# Fitting two helices to the loops and acidic helix of a bacterial protein

How does a small protein grip a surface that is greasy in one place and charged right beside it? This site on a bacterial DUF6036 domain-containing protein has a largely hydrophobic loop, a helix that mixes carboxylates with tyrosines, and a second loop bearing asparagines. Covering nonpolar groups is generally favorable, but polar groups that lose their water need new partners. All structures and binding outcomes here came from computer predictions, not measurements.

The target: MVYTSFMTFLEKVCEVLNKSRVRYVLVGGYAVALHGAIRGTLDIDIALRWTKHDLVKAEEALQKIGLVSRLPVTALDVFEYRDEYIQNRNLVAWNFYNPADSSELLDVIINFDAKGKRADYKQLSTLSVPVLNIRDLIDMKKASGRPQDLEDIKALEKLK

The starting minibinder, 64 residues long: MAESEAEKRRRKLIKRAKKQWKKLLKKIKKVRKEGEKTGDDELAKKKIRKLFKKMQKYYDIFFF

This is the structural model for those sequences.
Amino acid sequence: MVYTSFMTFLEKVCEVLNKSRVRYVLVGGYAVALHGAIRGTLDIDIALRWTKHDLVKAEEALQKIGLVSRLPVTALDVFEYRDEYIQNRNLVAWNFYNPADSSELLDVIINFDAKGKRADYKQLSTLSVPVLNIRDLIDMKKASGRPQDLEDIKALEKLK
Amino acid sequence: MAESEAEKRRRKLIKRAKKQWKKLLKKIKKVRKEGEKTGDDELAKKKIRKLFKKMQKYYDIFFF
């Protein structure tokens, strides 16, 4: 008999990415929450090292848990045409979703390269998950400047 | 579970949009390859920009 446990969607994502040895880092709202700020229900945002290999590896890992790209693009398309997708307004994220569960959404941020950025490892249930360090997370949010980002910066400044 | 008429129309719209998106992406790849061969980066960039603009009209269909 195999014991089954119930996992949150965030836990399922991080587990598959860890097992697949994807070089990802949590960014966005979950990164803020995992650093210790209070935040409501959150979407999953990750950043990758910007290489063909890392994008393909992430795509394959996410497919194992039923996530598919919302736009009809592959990892290689996103890698090859990064600048064109960024320059075409509102395409700063590569969206994944579960066709069988509309609440399961994930964005790969494409206007940020995680190469050389330090990750702080946080405990999430039994998992150790990489979270973008506070300094780089603040810089990312200053660049976007939206009202929620300004609130996140305030919270992150207190946590430094 | 039975698919509603609205769901049927949405599915068909998405299928048509996917086909057009893939055709445009193929054309973009072709233009990029031609630009690399000739070294005429500015002409290739102009053509690619126009093609991405055409792709943009299908963007919202994939999110609804």

On the binder's first helix, Lys18 and Trp21 met the target's hydrophobic loop (Leu71, Pro72 and Val73), while Leu25, Ile28, Lys29 and Arg32 gathered around Tyr81 on its acidic helix. On the binder's second helix, Ile48 and Phe52 lay against that acidic helix, Gln56 and Tyr59 reached the asparagine loop (Asn88 to Leu91), and Phe62 and Phe63 returned to Leu71. Throughout, residues numbered 70 or higher are the target's, and lower numbers are the binder's.

Each mutant was built from, and compared with, the best design so far.

## The two loops and the acidic helix

Trp21Met + Gln56Leu + Tyr59Trp reduced predicted binding. Trp21 had spanned the target's hydrophobic loop, Gln56 had rested on Asn88, and Tyr59 had touched Leu71 and Leu91 while hydrogen-bonding to the Asn90 backbone. The mutant could not be placed reliably on the target, so the cost of each swap remained unknown.

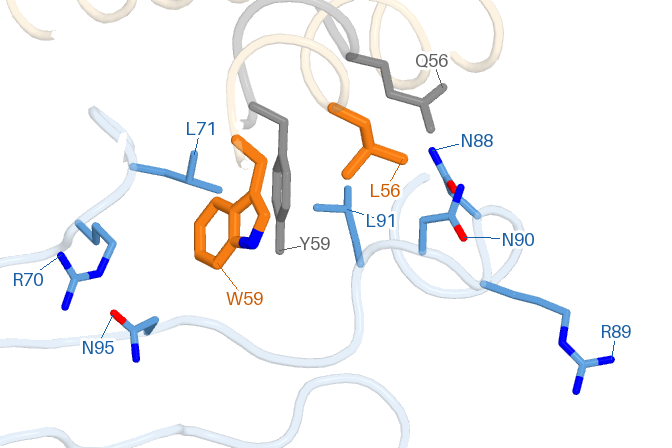
Tyr59Trp and Gln56Leu near target Leu71, Asn88, Asn90 and Leu91, with old side chains in gray, new ones in orange and target residues in blue. Here and below, any dashes link polar atoms that lie close in one sampled model; some don't hold up in repeat predictions, and the text doesn't count them.

Ile28Arg alone greatly reduced predicted binding. The isoleucine had leaned on the ring of target Tyr81, and its replacement left no trustworthy model of the complex. A long, charged side chain may have been hard to accommodate there, even with glutamates nearby.

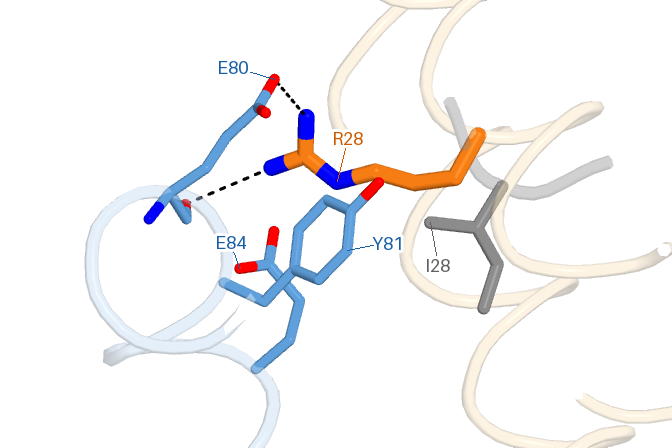
Ile28Arg beside target Glu80, Tyr81 and Glu84.

Predicted binding also fell sharply with Lys29Gln + Ile48Glu + Phe52Ser. Lys29 had formed a salt bridge with target Asp77, Ile48 had touched Glu84, and Phe52 had nestled against Tyr81, Glu84 and Tyr85. The mutant's placement was uncertain. Removing a charge pair, setting one carboxylate beside another and deleting an aromatic ring could each have hurt.

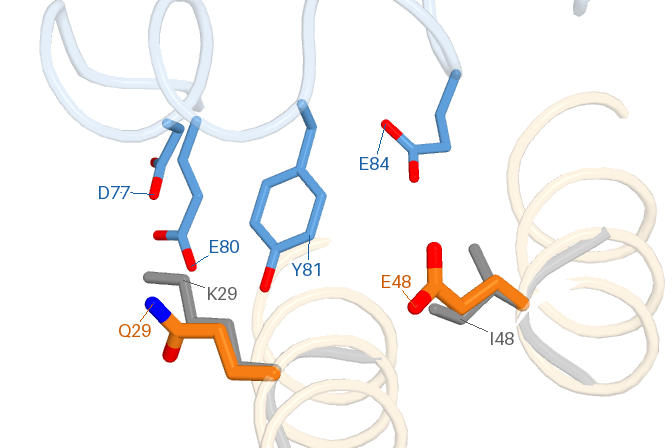
Lys29Gln and Ile48Glu, overlaid on the earlier design's pose, near target Asp77, Tyr81 and Glu84.

Lys18Arg left predicted binding about the same and was not kept. Both side chains rested on target Pro72, which fits a contact that either residue's hydrocarbon stem could supply.

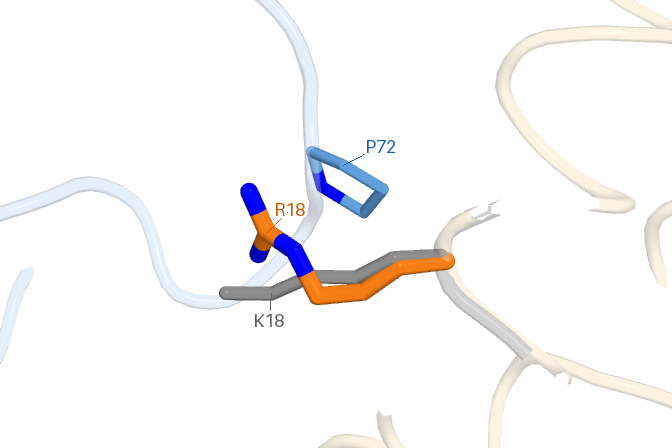
Lys18Arg next to target Pro72.

With Leu25Phe, predicted binding was again essentially unchanged, so leucine stayed. The ring met the same target residues, Asp77 and Tyr81, finding no new partner for its extra bulk. Elsewhere, Gln56 lost contact with Asn88, and Tyr59 lost its hydrogen bond to Asn90.

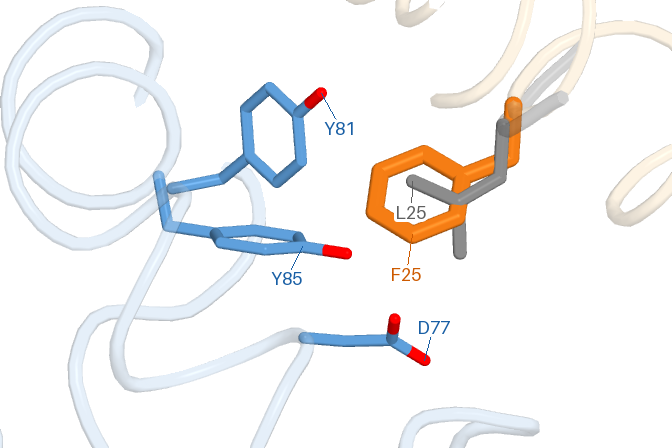
Leu25Phe among target Asp77, Tyr81 and Tyr85.

## The asparagine loop and its neighbors

Gln56Ala improved predicted binding and became the best design so far. Glutamine had pressed against target Asn88, whereas alanine only grazed it, so added contact did not explain the gain. Alanine favors helices, and its small size may also have made the loop easier to approach.

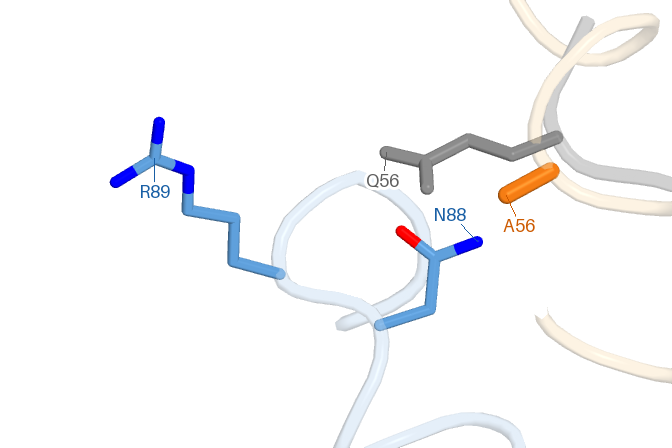
Gln56Ala facing target Asn88 and Arg89.

On this new background, Phe63Gln reduced predicted binding. Near the end of the binder's second helix, the phenyl ring had lain against target Arg70, Leu71 and Asn95. Glutamine merely brushed Arg70, apparently offering little in this design to replace the ring's packing.

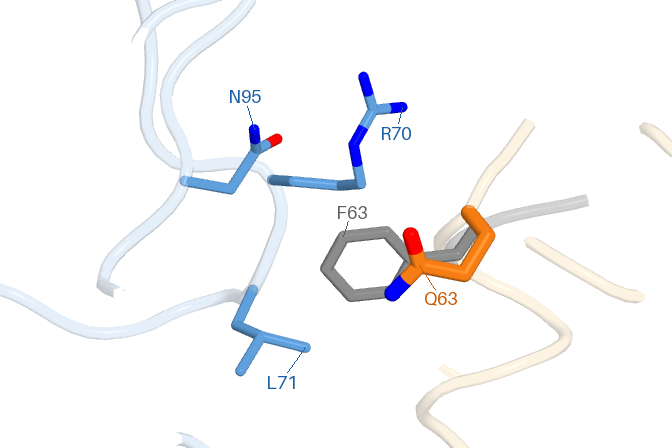
Phe63Gln near target Arg70, Leu71 and Asn95.

Trp21Tyr + Arg32Trp + Tyr59His brought a large reduction in predicted binding. In the best design so far, Arg32 touched target Tyr81 and paired with Glu80, having started out paired with Glu84. Tryptophan could not supply that charge, and the other swaps altered two rings that met Leu71. No dependable pose emerged to show which mattered most.

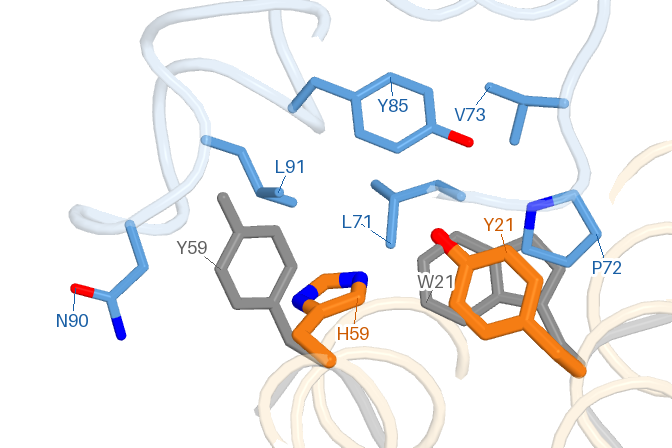
Trp21Tyr and Tyr59His with target Leu71, Pro72, Val73, Asn90 and Leu91.

Predicted binding improved with Arg32Lys + Lys33Arg + Tyr59Ala, and all three swaps were carried forward. Lys32 kept the salt bridge to target Glu80, while position 33 had no lasting contact before or after. Ala59 gave up the tyrosine's hydrogen bond and most of its packing, but Trp21 now reached target Leu91, Lys29 met Tyr81, and Ala56 settled on Asn88. Removing the bulky ring may have let the helices seat better, although no swap was tested alone.

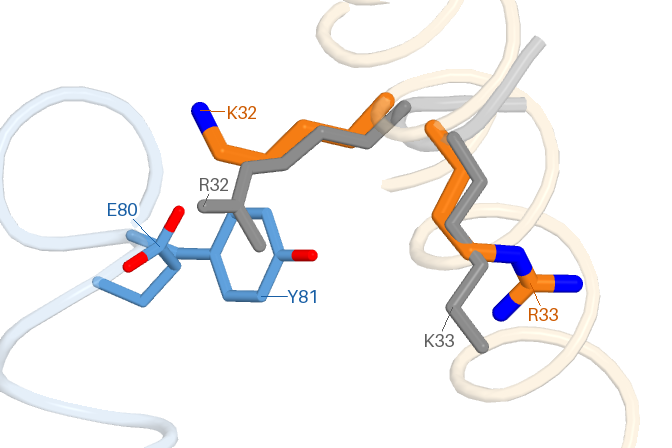
Arg32Lys and Lys33Arg, shown with target Glu80 and Tyr81.

Trp21Val + Ala56His + Asp60Leu + Phe63Arg strongly reduced predicted binding. Trp21 had covered the target's hydrophobic loop and hydrogen-bonded to the Pro72 backbone, and Phe63 had covered Leu71. Ala56 had sat close enough for its backbone to bond with Asn90, which Asp60 skimmed. Lost aromatic surface and crowding at the asparagine loop were plausible causes, but the modelled complex was too uncertain to tell.

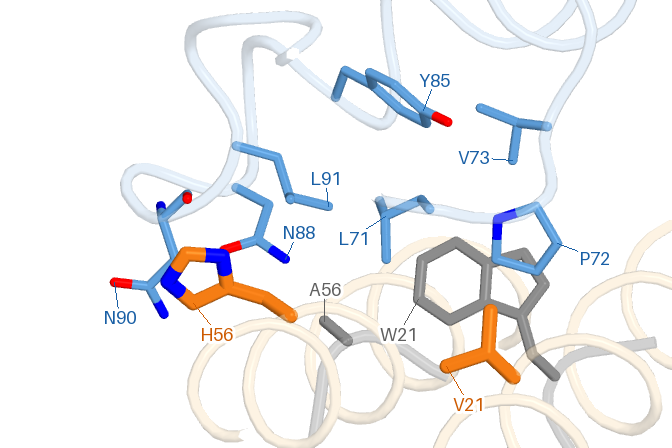
Trp21Val and Ala56His near target Leu71, Pro72, Asn88 and Leu91.

Lys32His + Ala59Val + Phe63Thr reduced predicted binding as well. His32 traded the salt bridge with target Glu80 for a hydrogen bond to Tyr81, and Thr63 retained only Arg70. Val59 made firmer contact with Leu71 and Leu91, yet Ala56 lost its hold on Asn88, Asn90 and Leu91. A local gain in packing may thus have come at a neighbor's expense.

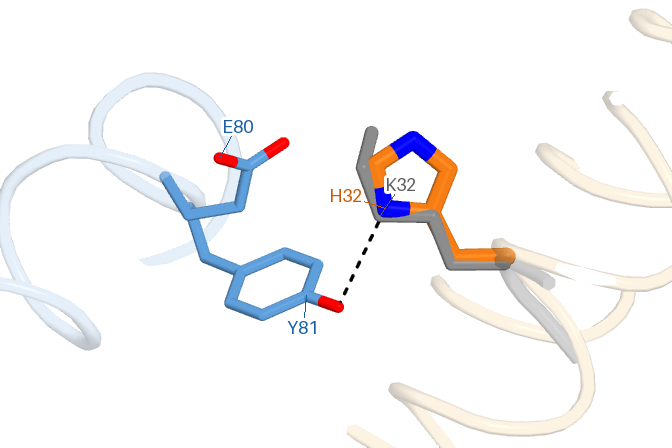
Lys32His alongside target Glu80 and Tyr81.

## The hydrophobic loop and the binder's C-terminal end

Phe62Leu reduced predicted binding by a wide margin. Phenylalanine had reached across target Arg70, Leu71 and Pro72, but leucine touched only Leu71, and Ala56 came away from Leu91. New contacts elsewhere, including a hydrogen bond from Asp60 to target Asn90, did not compensate. Being hydrophobic was apparently not enough at this position without the shape to span the loop.

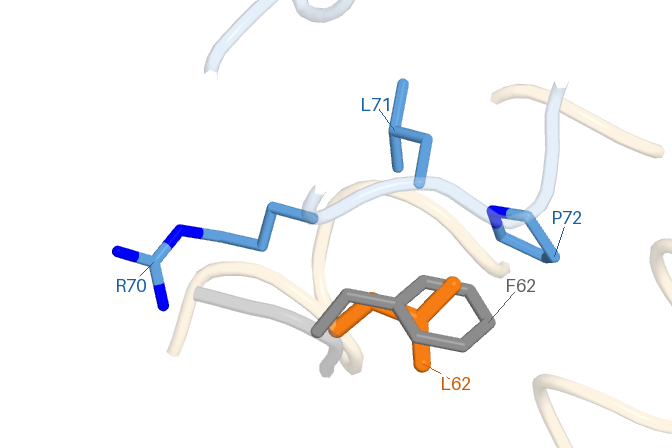
Phe62Leu beside target Arg70, Leu71 and Pro72.

Predicted binding was reduced by Arg16Lys + Lys22Ser + Phe63Gln. Neither first-helix position had a stable target contact before or after. Gln63 made only glancing contact with Arg70 and Asn90, so the missing ring was the likeliest cause, in line with the earlier single swap.

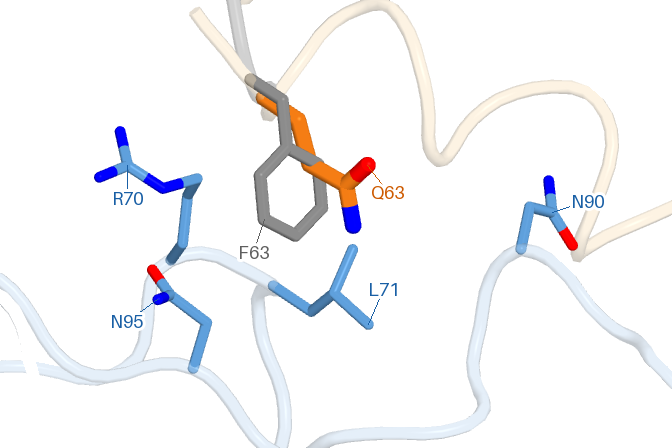
Phe63Gln with target Arg70, Leu71, Asn90 and Asn95.

Phe62Ile also reduced predicted binding, though less severely than leucine had. Isoleucine lost target Pro72 but held both Arg70 and Leu71, which may explain the milder penalty. Nearby, Lys22 picked up Pro72, Trp21 exchanged Leu91 for Tyr85, and Ala56 slipped off Asn88.

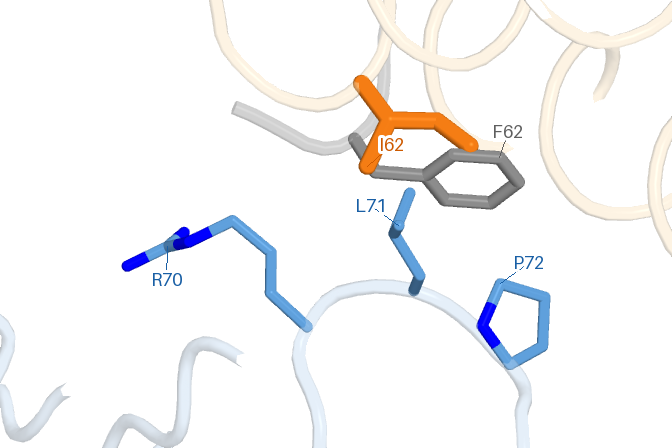
Phe62Ile next to target Arg70, Leu71 and Pro72.

A steep drop in predicted binding followed Ala56Asp + Ala59Tyr + Phe63Met. Asp56 formed a salt bridge with target Arg89, but the alanine's contacts with Asn88, Asn90 and Leu91 disappeared. Tyr59 lay against Leu71, Arg89 and Leu91, while Trp21 lost Leu91 and Met63 fell short of Asn95. The larger residues at 56 and 59 may have disturbed the fit more than a new charge pair could repay.

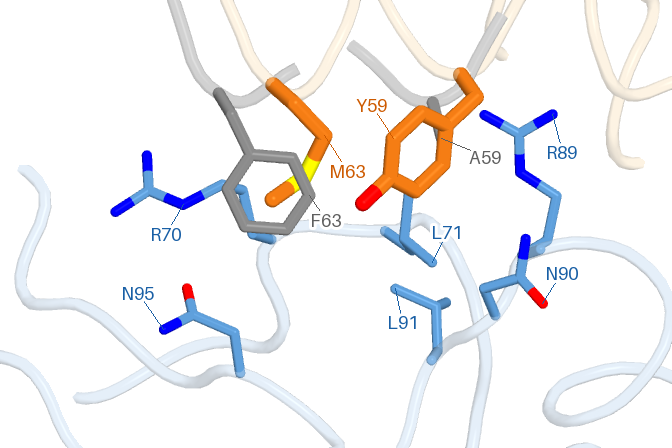
Phe63Met and Ala59Tyr among target Arg70, Leu71, Arg89, Leu91 and Asn95.

Lys18Arg + Lys32Arg + Phe63Gln reduced predicted binding. Arg18 stayed on target Pro72, and Arg32 preserved the Glu80 salt bridge while adding a hydrogen bond to that residue's backbone. Gln63 again scarcely reached Arg70 and Asn90, pointing to lost packing there as the probable cost.

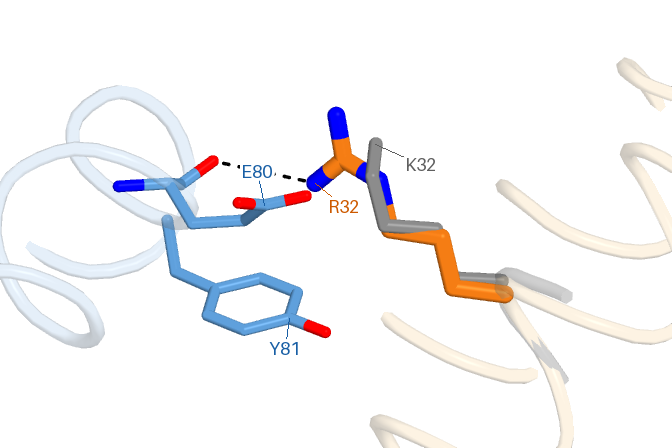
Lys32Arg facing target Glu80 and Tyr81.

## Where both helices meet Leu71

Trp21Phe + Lys26Ala + Ile28Ala + Phe62Ile improved predicted binding and became the best design so far. Phe21 still covered target Leu71, Pro72 and Val73, though without the tryptophan's hydrogen bond or Leu91 contact. Ala28 only brushed Tyr81, Ile62 held Arg70 and Leu71, and position 26 remained without a steady partner.

Meanwhile, Lys22 gained target Pro72, Ala59 settled onto Leu71, and Asp60 hydrogen-bonded to Asn90. Phe62Ile had been harmful alone, so its companions evidently offset or altered its effect. Several smaller side chains together may have allowed a snugger fit.

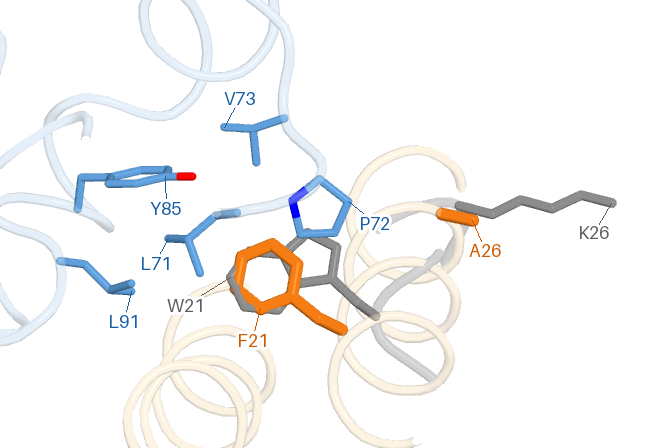
Trp21Phe and Lys26Ala, shown with target Leu71, Pro72, Val73, Tyr85 and Leu91.

With Phe21Trp + Ala59Tyr + Phe63Met, predicted binding was greatly reduced. Trp21 added target Tyr85, Tyr59 added Leu91, and Met63 kept the phenylalanine's partners, while Ala56 lost Asn88. These contacts did not readily explain so large a drop, although two bigger rings might have hindered close seating.

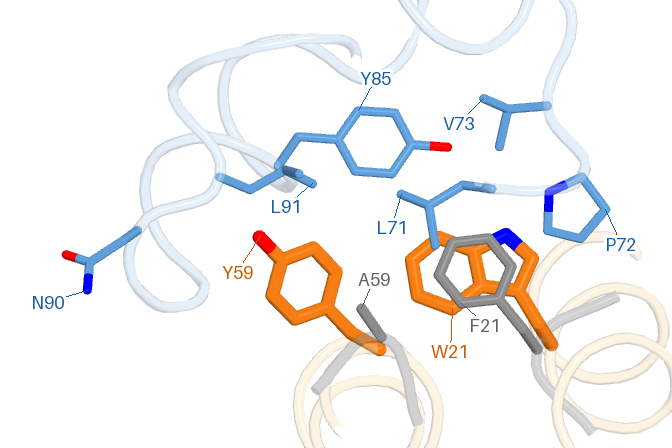
Phe21Trp and Ala59Tyr near target Leu71, Pro72, Tyr85 and Leu91.

Phe63Gln, tried on this same parent, improved predicted binding and was kept. The glutamine gave up target Asn95, but now lay against Arg70 and Leu71 and hydrogen-bonded to the Asn90 backbone. In earlier designs it had hardly reached the target. The intervening swaps, perhaps including neighboring Ile62, seem to have positioned its amide where it could find a partner.

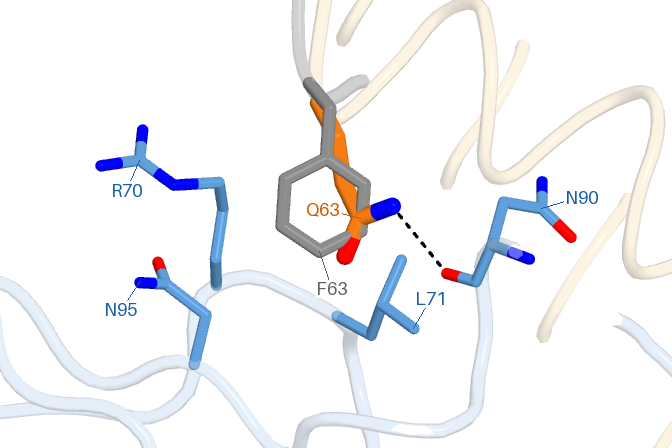
Phe63Gln among target Arg70, Leu71, Asn90 and Asn95.

## The whole interface

That mutant was the best overall, with predicted binding greatly improved over the start. It carried Trp21Phe + Lys26Ala + Ile28Ala + Arg32Lys + Lys33Arg + Gln56Ala + Tyr59Ala + Phe62Ile + Phe63Gln, and its interface was modelled with confidence.

Its sequence: MAESEAEKRRRKLIKRAKKQFKKLLAKAKKVKREGEKTGDDELAKKKIRKLFKKMAKYADIIQF

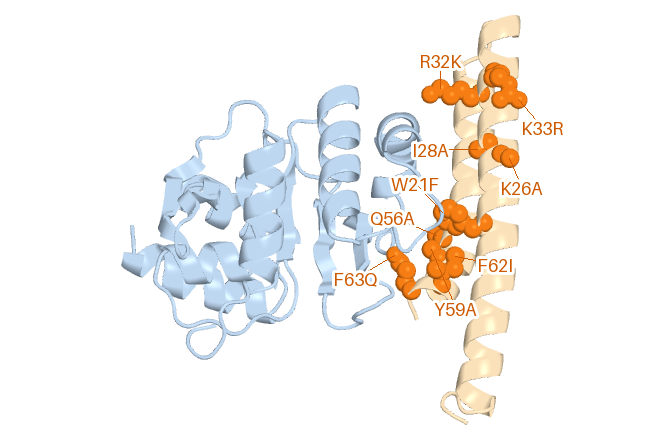
The whole final complex, with the target in pale blue, the binder in pale orange and side chains that differ from the start as orange spheres.

Along the target's acidic helix, the predictions favored nonpolar packing edged with positive charge. Binder Leu25, Ile48 and Phe52 surrounded Tyr81, while Lys29 and Lys32 paired with Asp77 and Glu80. Mutants that removed those charges or made positions 48 and 52 polar fared poorly, though each carried several swaps. Position 28 accommodated isoleucine or alanine, but arginine was strongly disfavored.

At the asparagine loop, the predictions favored small side chains at binder positions 56 and 59, together with hydrogen bonds to target Asn90. Only the benefit of Ala56 was isolated, but every mutant that put bulk back at either position lost ground.

At the hydrophobic loop, the favored designs had an aromatic ring at binder position 21 and a nonpolar residue at 62 that reached target Arg70 as well as Leu71. That meant phenylalanine, or isoleucine with its accompanying swaps, while leucine was the one to avoid. Position 63 favored phenylalanine until the surrounding fit let glutamine both pack and hydrogen-bond, so the predictions supported a polar side chain there only when it had a partner within reach.